# Substitutions in a nanobody against arsenate reductase

Target, arsenate reductase from Flavobacteriaceae: MGVIATNDREIKFYYSSVTSIGKQALAYVQASDKKIMEVDIAKTKVTGTQWAELANHLDLPLHKLIDTQHPDFIAAYGKDPDIEDPHDWLKLLGNCPQAFQRPILVNGHTAIQITSPSDVAAFLDTES

Starting nanobody, numbered sequentially along its chain: EVQLVESGGGLVQAGGSLRLSCVASGIIIDDRNIAWYRQPPGNERDWVATIIDDILFYADSVKGRFTVSRDNAKNTLYLQMNSLEPEDTATYYCWDVQNNIWGQGTLVTVSS

In silico complex, binder last:
Amino acid sequence: MGVIATNDREIKFYYSSVTSIGKQALAYVQASDKKIMEVDIAKTKVTGTQWAELANHLDLPLHKLIDTQHPDFIAAYGKDPDIEDPHDWLKLLGNCPQAFQRPILVNGHTAIQITSPSDVAAFLDTES
Amino acid sequence: EVQLVESGGGLVQAGGSLRLSCVASGIIIDDRNIAWYRQPPGNERDWVATIIDDILFYADSVKGRFTVSRDNAKNTLYLQMNSLEPEDTATYYCWDVQNNIWGQGTLVTVSS
């Protein structure tokens, strides 16, 4: 049925379609009546500026946006890479979609990382 | 068809140096995430180094001794290995991370 618009904010959902949690969280997003912009980081280039904005909304350092302990990350970049320059992190974040294990929901300046698919429903219901 | 071909392996005495080459075809190496791996005899493949754009990552065991470089005109990635030790003995592979394509490997043997 379409969207019952809240009319004052666009909700954005950043996920990776090559992860189980991304696919499961997407199902909650698509079941919602809210208008949500879906961004699959496995198929859509997210810019360094967009990554930096996500980190700022979450109040997290860039390396917390991705699972650096994921086997595919370690295979490509090693365990605990010594990266001091934030610009280097911005280049890495889009290059390992399998390691994007915590999808992100953004509503204005409020953002959360999804660690369980049901977190989507909780986030979307907080101001109903 | 994407191919990676390693060369430059051989026998070297401990303390010596070798430069390995990884020549790419079917891709432009300039914009790729390429890794060097090595497989010691009878062991699993171990990560050695990765280049993404101009950013280099090295395993702790090779930092300060190995250097990765790229020659875009020759579509070639290099691994300069200095101060070689017997534990560096392995077959060395390059790996196109994005396409999941491995080269055939080049054998490096470091004698004591």
């Amino acid at each position: 049925m379409g969207v019952i618009a809240t009319n004052d904010r666009e909700i954005k959902f950043y996920y990776s379609s090559v992860t189980s949690i991304g696919k499961q969280a997407l199902a909650y997003v698509q079941a919602s009546d809210k208008k949500i912009m879906e961004v699959d980081i496995a198929k859509t280039k997210v810019t360094g500026t967009q990554w930096a904005e996500l980190a700022n909304h979450l109040d997290l350092p860039l390396h917390k946006l991705i699972d650096t302990q994921h086997p595919d990350f370690i295979a490509a970049y090693g365990k605990d890479p010594d990266i001091e320059d934030p610009h280097d992190w911005l280049k890495l974040l889009g290059n390992c979609p399998q390691a994007f294990q915590r999808p992100i929901l953004v509503n204005g300046h409020t953002a959360i990382q999804i660690t369980s698919p049901s977190d989507v429903a909780a986030f979307l219901d907080t101001e109903s | 068809e994407v191919q990676l071909v390693e060369s430059g392996g051989g026998l070297v005495q401990a303390g010596g140096s070798l430069r390995l080459s990884c020549v790419a075809s079917g891709i432009i190496i300039d914009d790729r995430n390429i890794a060097w791996y090595r497989q010691p005899p009878g062991n699993e493949r171990d990560w050695v180094a990765t280049i993404i754009d101009d950013i280099l990552f090295y395993a702790d065991s090779v930092k300060g001794r190995f250097t990765v470089s790229r020659d875009n005109a020759k579509n070639t990635l290099y691994l300069q290995m200095n101060s070689l030790e017997p534990e560096d003995t392995a077959t060395y592979y390059c790996w196109d991370v994005q396409n999941n394509i491995w080269g055939q490997g080049t054998l490096v043997t470091v004698s004591s």

All structures and changes in binding described here were predicted by computation, not measured.

1. I55H presumably made the binder inferior to the starting sequence at binding the target. In CDR2, I55 had rested against target D88 and K91, whereas the histidine variant could not be placed reliably. The more polar ring may have been a poor match for the hydrocarbon parts of those side chains.

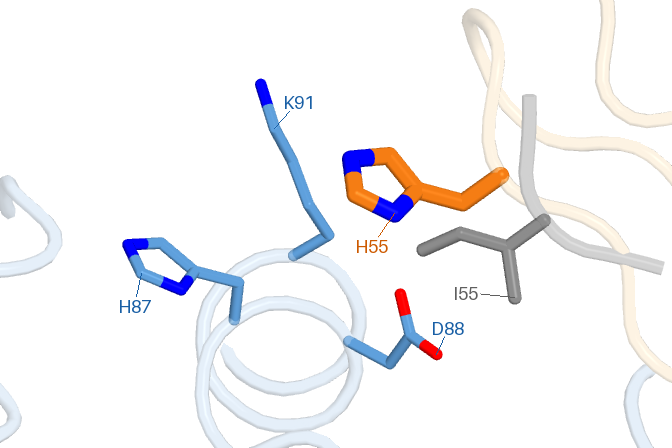
I55H near target H87, D88 and K91, with the old side chain in gray, the new one in orange and target residues in blue. Each close-up shows one of several predicted models, with close polar atoms joined by dashes; the text goes by what most predictions agree on, which may be fewer bonds.

2. The predicted change in binding for W95L/Q98L, both in CDR3, was a large decrease. Binder W95 had covered target A75, while binder Q98 only grazed target N95. No dependable pose emerged. Losing the broad indole surface was a plausible cause, but neither substitution was tested alone.

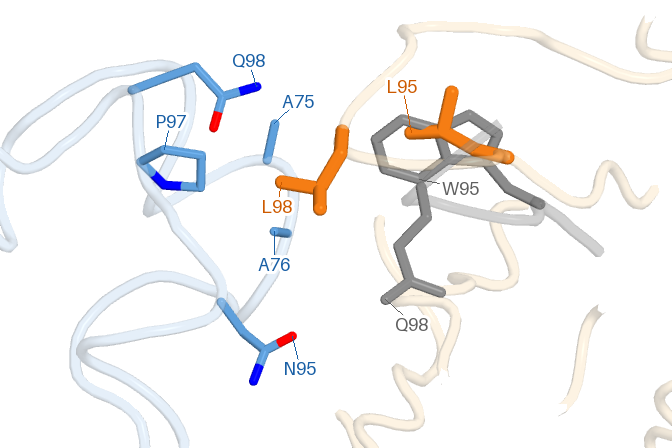
W95L/Q98L in the binder, with target A75, A76, N95, P97 and Q98.

3. The T50W/V97I variant was thought to be much less able to bind the target. T50 in CDR2 had hydrogen-bonded to the backbone of target A76 and touched A76 and Y77, and V97 in CDR3 also met A76. Enlarging both side chains may have crowded this patch, although the variant's placement was uncertain.

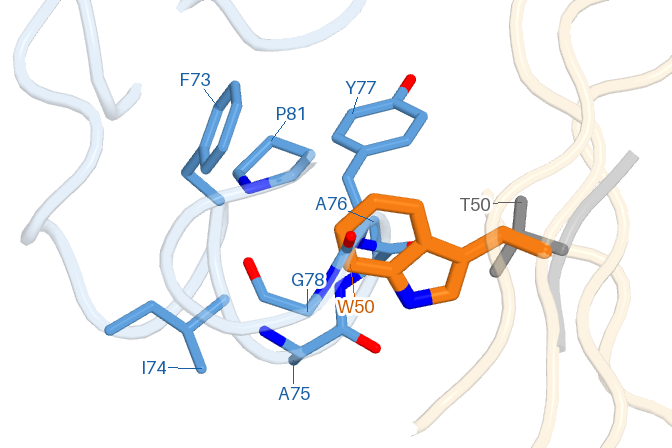
T50W laid onto the parent's pose, with target F73 through G78 and P81.

4. T50V was predicted to bind far more weakly than the starting sequence, which remained the parent. Valine resembles threonine in shape but lacks the hydroxyl that had bonded to the backbone of target A76. No reliable complex was found, suggesting that this bond mattered in the starting sequence.

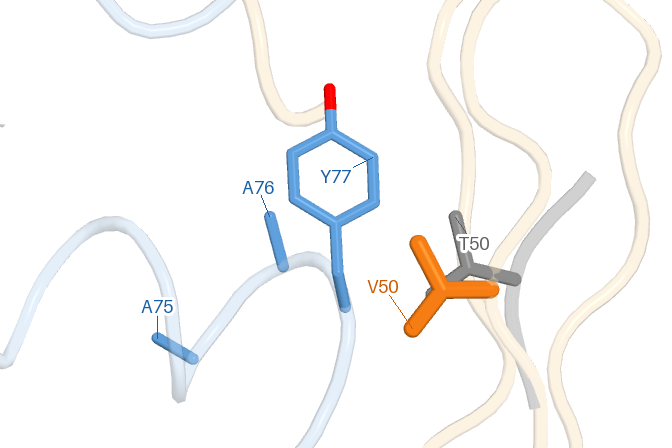
T50V laid onto the parent's pose, with target A75, A76 and Y77.

5. For D53R/I55V, both in CDR2, computed binding fell sharply. Binder D53 had formed a salt bridge with target K91, and I55 had lain against target D88 and K91. Arginine reversed the charge beside that lysine and valine offered less surface, which together might explain why no pose was convincing.

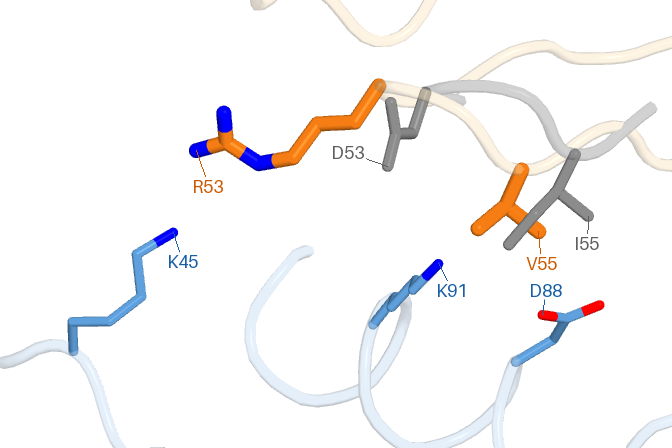
D53R/I55V with target K45, D88 and K91.

6. The CDR2 variant I52L/D54R was expected to bind better, and it became the parent sequence. Whereas I52 had reached only target N95, L52 met Y77, K91, L92 and N95. Binder Q98 also gained a hydrogen bond to target N95. Position 54 made no lasting contact before or after. Leucine branches farther from the backbone than isoleucine and may have fitted the surface better, though this pair did not separate the two effects.

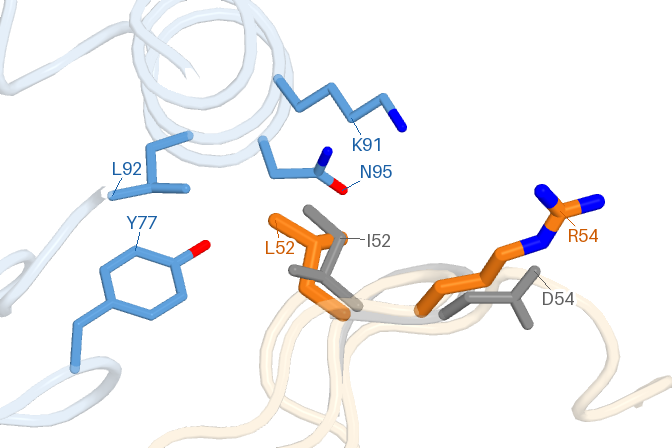
I52L/D54R with target Y77, K91, L92 and N95.

7. D53G/I55V left predicted binding on par with the parent sequence and was not kept. G53 lost the salt bridge and only brushed target K91, while V55 retained target D88 alone. However, binder D31 formed its own salt bridge with K91, so one carboxylate may have stood in for another.

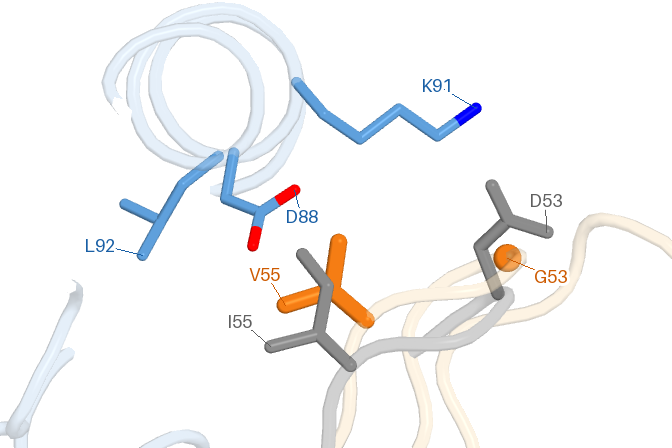
D53G/I55V with target D88, K91 and L92.

8. The modelled effect of I55R/F57I was a large loss of binding. F57 in CDR2 had contacted target Y77, P81, I83 and L92, and I55 had met target D88 and K91. Adding a long, charged side chain while reshaping the neighbouring hydrophobic contact gave no trustworthy pose, and either substitution could have been responsible.

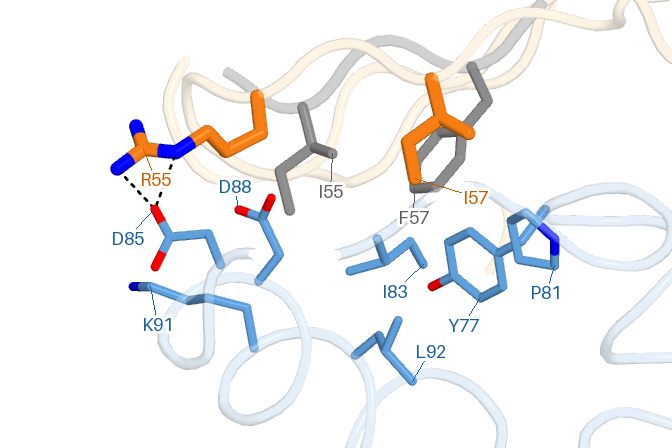
I55R/F57I with target Y77, P81, I83, D85, D88, K91 and L92.

9. The F57Y variant was predicted to be far less able to bind. Y57 kept target Y77, I83 and L92 but lost P81, and the hydrogen bond from binder Q98 to target N95 disappeared. The added hydroxyl may have been hard to accommodate in this largely nonpolar patch.

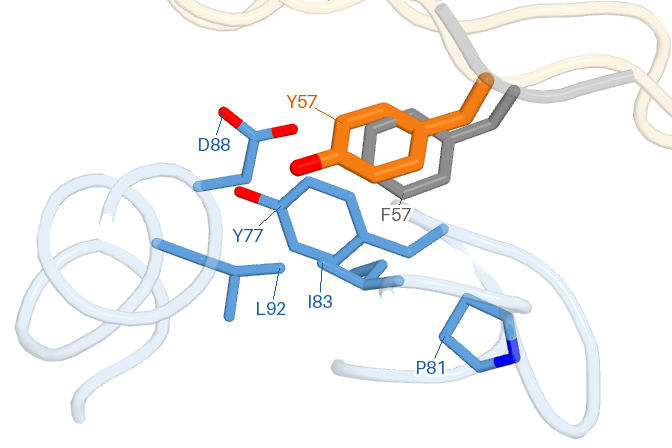
F57Y with target Y77, P81, I83, D88 and L92.

10. In predicted binding, T50I/L52P was far inferior to the parent sequence. Isoleucine could not make the side-chain hydrogen bond from T50 to target A76, and proline replaced a leucine spanning target Y77, K91, L92 and N95. Proline also restricts the backbone and might have distorted CDR2, but the pose was too uncertain to tell.

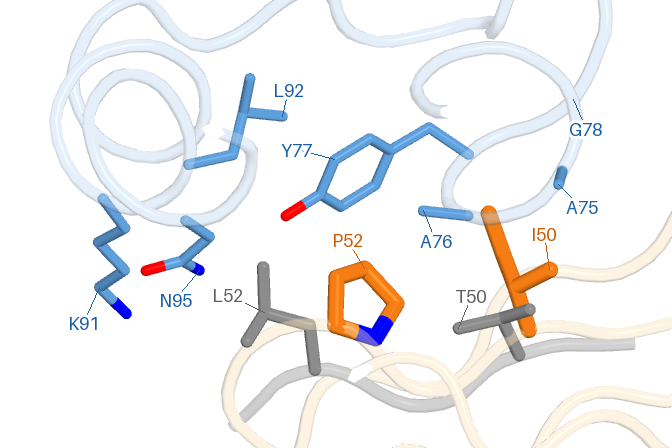
T50I/L52P with target A75 through G78, K91, L92 and N95.

11. For F57L, the computed change in binding was an increase, and this variant became the parent sequence. L57 kept target Y77 and P81 but no longer met I83 or L92. Binder T50 also lost its packing against target A76, as did binder L52 against target Y77. These losses did not explain the gain, though a smaller, flexible side chain may have settled more easily.

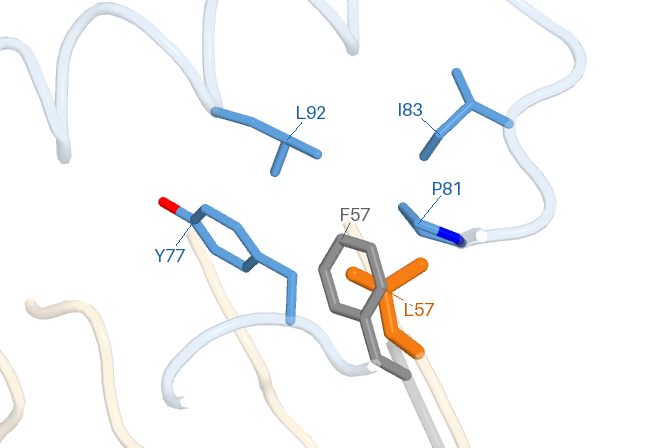
F57L with target Y77, P81, I83 and L92.

12. The N33P/T50V variant was thought to be better able to bind and was carried forward. N33 in CDR1 had hydrogen-bonded to target Y77, whereas P33 leaned on target N95. V50 stayed against target Y77 but gave up the bond to the A76 backbone. Binder framework residue W47 now bonded to that backbone and packed against A76. Binder L52 regained target Y77, while binder D53 lost its salt bridge to target K91. The replacement bond from W47 may explain why valine was acceptable here, unlike in variant 4, although both N33P and the intervening substitutions had changed its surroundings.

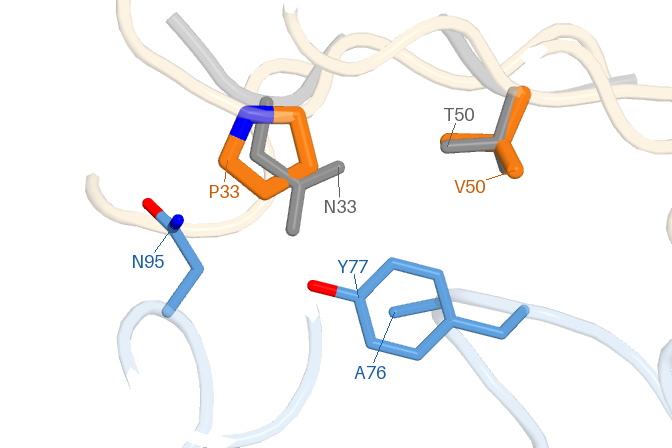
N33P/T50V with target A76, Y77 and N95.

13. I55W presumably made the binder far inferior to the new parent sequence at binding the target. I55 had nestled against target D88, K91 and L92, and the tryptophan variant had no reliable placement. The indole was probably too bulky for a position so close to this target helix.

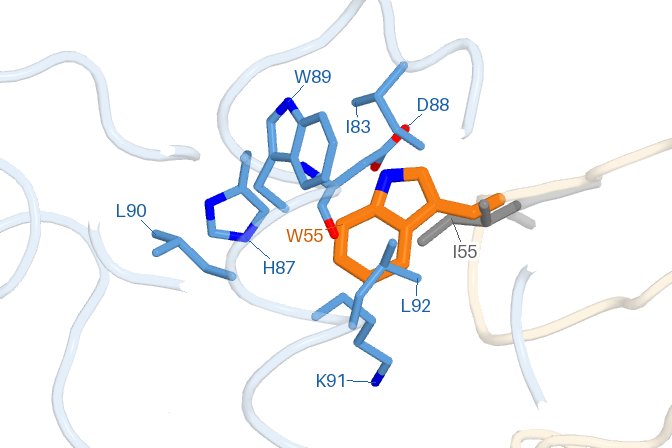
I55W laid onto the parent's pose, with target I83 and H87 through L92.

14. Predicted binding dropped steeply with P33Y/L52G. Glycine removed the side chain that had joined target Y77, K91, L92 and N95, while tyrosine put a large ring where P33 had met target N95. Both substitutions could also have loosened their loops, and no well-defined complex resulted.

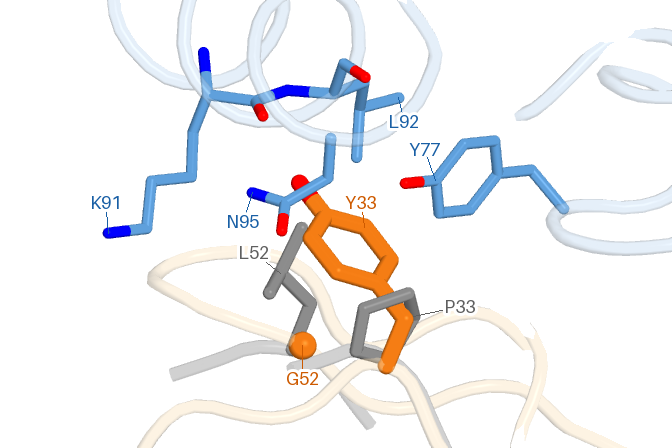
P33Y/L52G laid onto the parent's pose, with target Y77, K91, L92 and N95.

15. The V50P/V97M variant was expected to be much less able to bind. The binder's V50 and V97 had sat against target Y77 and A76, respectively. Proline may have disturbed the backbone, or methionine may have been too long for its place; without a dependable pose, the cause stayed open.

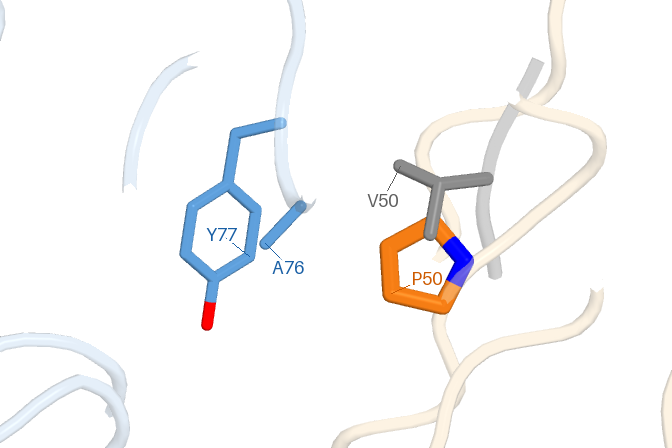
V50P with target A76 and Y77.

16. L52I was inferior to the parent sequence in modelled binding. The restored isoleucine kept target K91 and N95 but lost Y77 and L92. Because the two side chains are isomers, this single substitution pointed to shape as the deciding property, and it supported a contribution from leucine in variant 6.

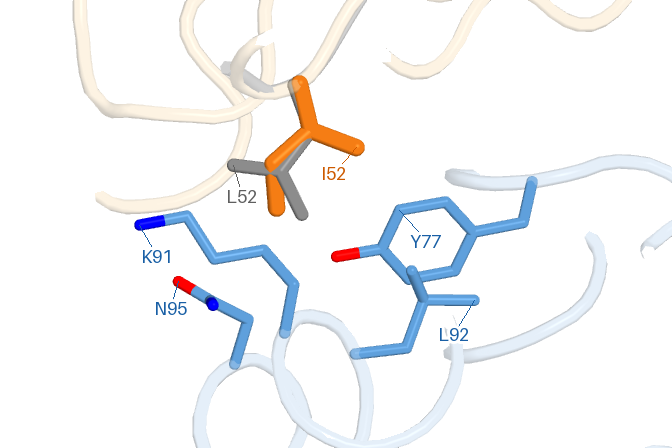
L52I with target Y77, K91, L92 and N95.

17. The computed change in binding for I34L/R54S was a large decrease. Neither I34 in CDR1 nor R54 in CDR2 had touched the target consistently, and the variant could not be positioned with confidence. Contacts therefore offered no explanation, although an indirect effect on loop shape was possible.

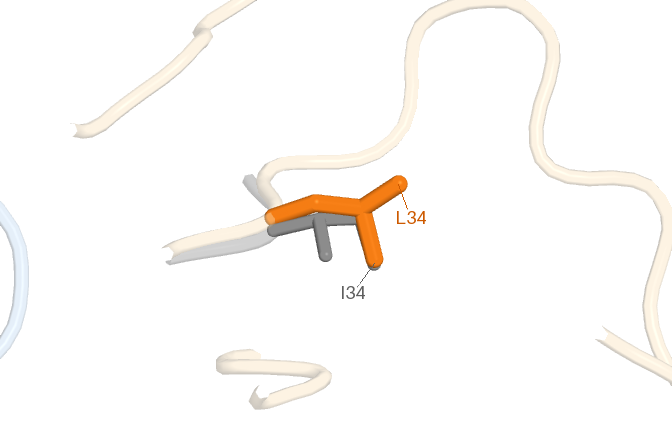
I34L laid onto the parent's pose, with no target residue near enough to be drawn.

18. The L52I/L57I variant was predicted to be far less able to bind. I52 only skimmed target Y77 and L92 and no longer packed against K91 or N95, while I57 kept target P81 but lost Y77 and I83. The binder shifted, and its W47 stopped packing against target A76. Branching close to the backbone seemed to suit this pair of positions poorly.

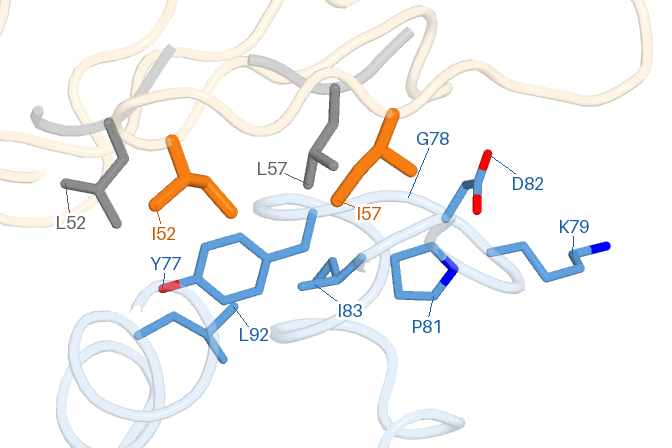
L52I/L57I with target Y77, G78, K79, P81, D82, I83 and L92.

The best design overall was variant 12, which carried N33P/T50V/I52L/D54R/F57L. It had a confidently modelled interface and was predicted to bind far better than the starting nanobody.

Final sequence: EVQLVESGGGLVQAGGSLRLSCVASGIIIDDRPIAWYRQPPGNERDWVAVILDRILLYADSVKGRFTVSRDNAKNTLYLQMNSLEPEDTATYYCWDVQNNIWGQGTLVTVSS

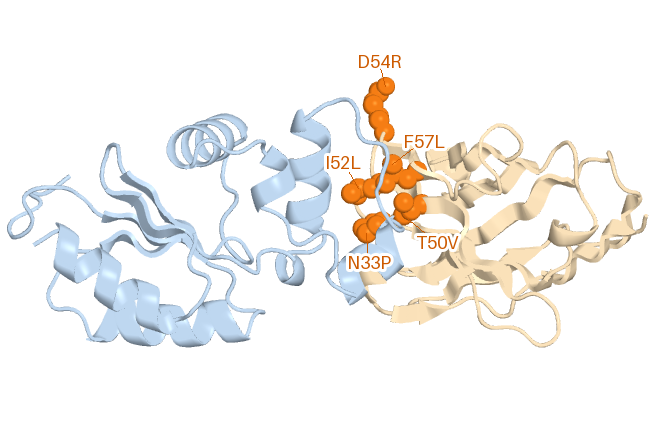
The whole final complex, with the target in pale blue, the binder in pale orange and side chains that differ from the start as orange spheres.

For this target, the predictions favored medium-sized nonpolar side chains gathered around its Y77 and the helix bearing its K91, L92 and N95. CDR2 carried much of the interface. Leucine at binder position 52 linked Y77 to that helix, leucine at 57 covered target Y77, P81 and I83, and isoleucine at 55 lay along target D88, K91 and L92, with binder D53 also against K91. Valine at binder position 50 was favored only in a design that also had P33 and a hydrogen bond from W47 to the backbone of target A76. Binder Y37 bonded to the backbone of target A75, and binder W95 and V97 covered target A75 and A76.

The predictions disfavored histidine or tryptophan at binder position 55, tyrosine at 57, isoleucine at 52, and leaving the target A76 backbone without a hydrogen-bond partner. With less certainty, because the substitutions came in pairs, they also argued against tryptophan or proline at binder position 50, glycine or proline at 52, arginine at 53, a smaller side chain at 95 or a larger one at 97.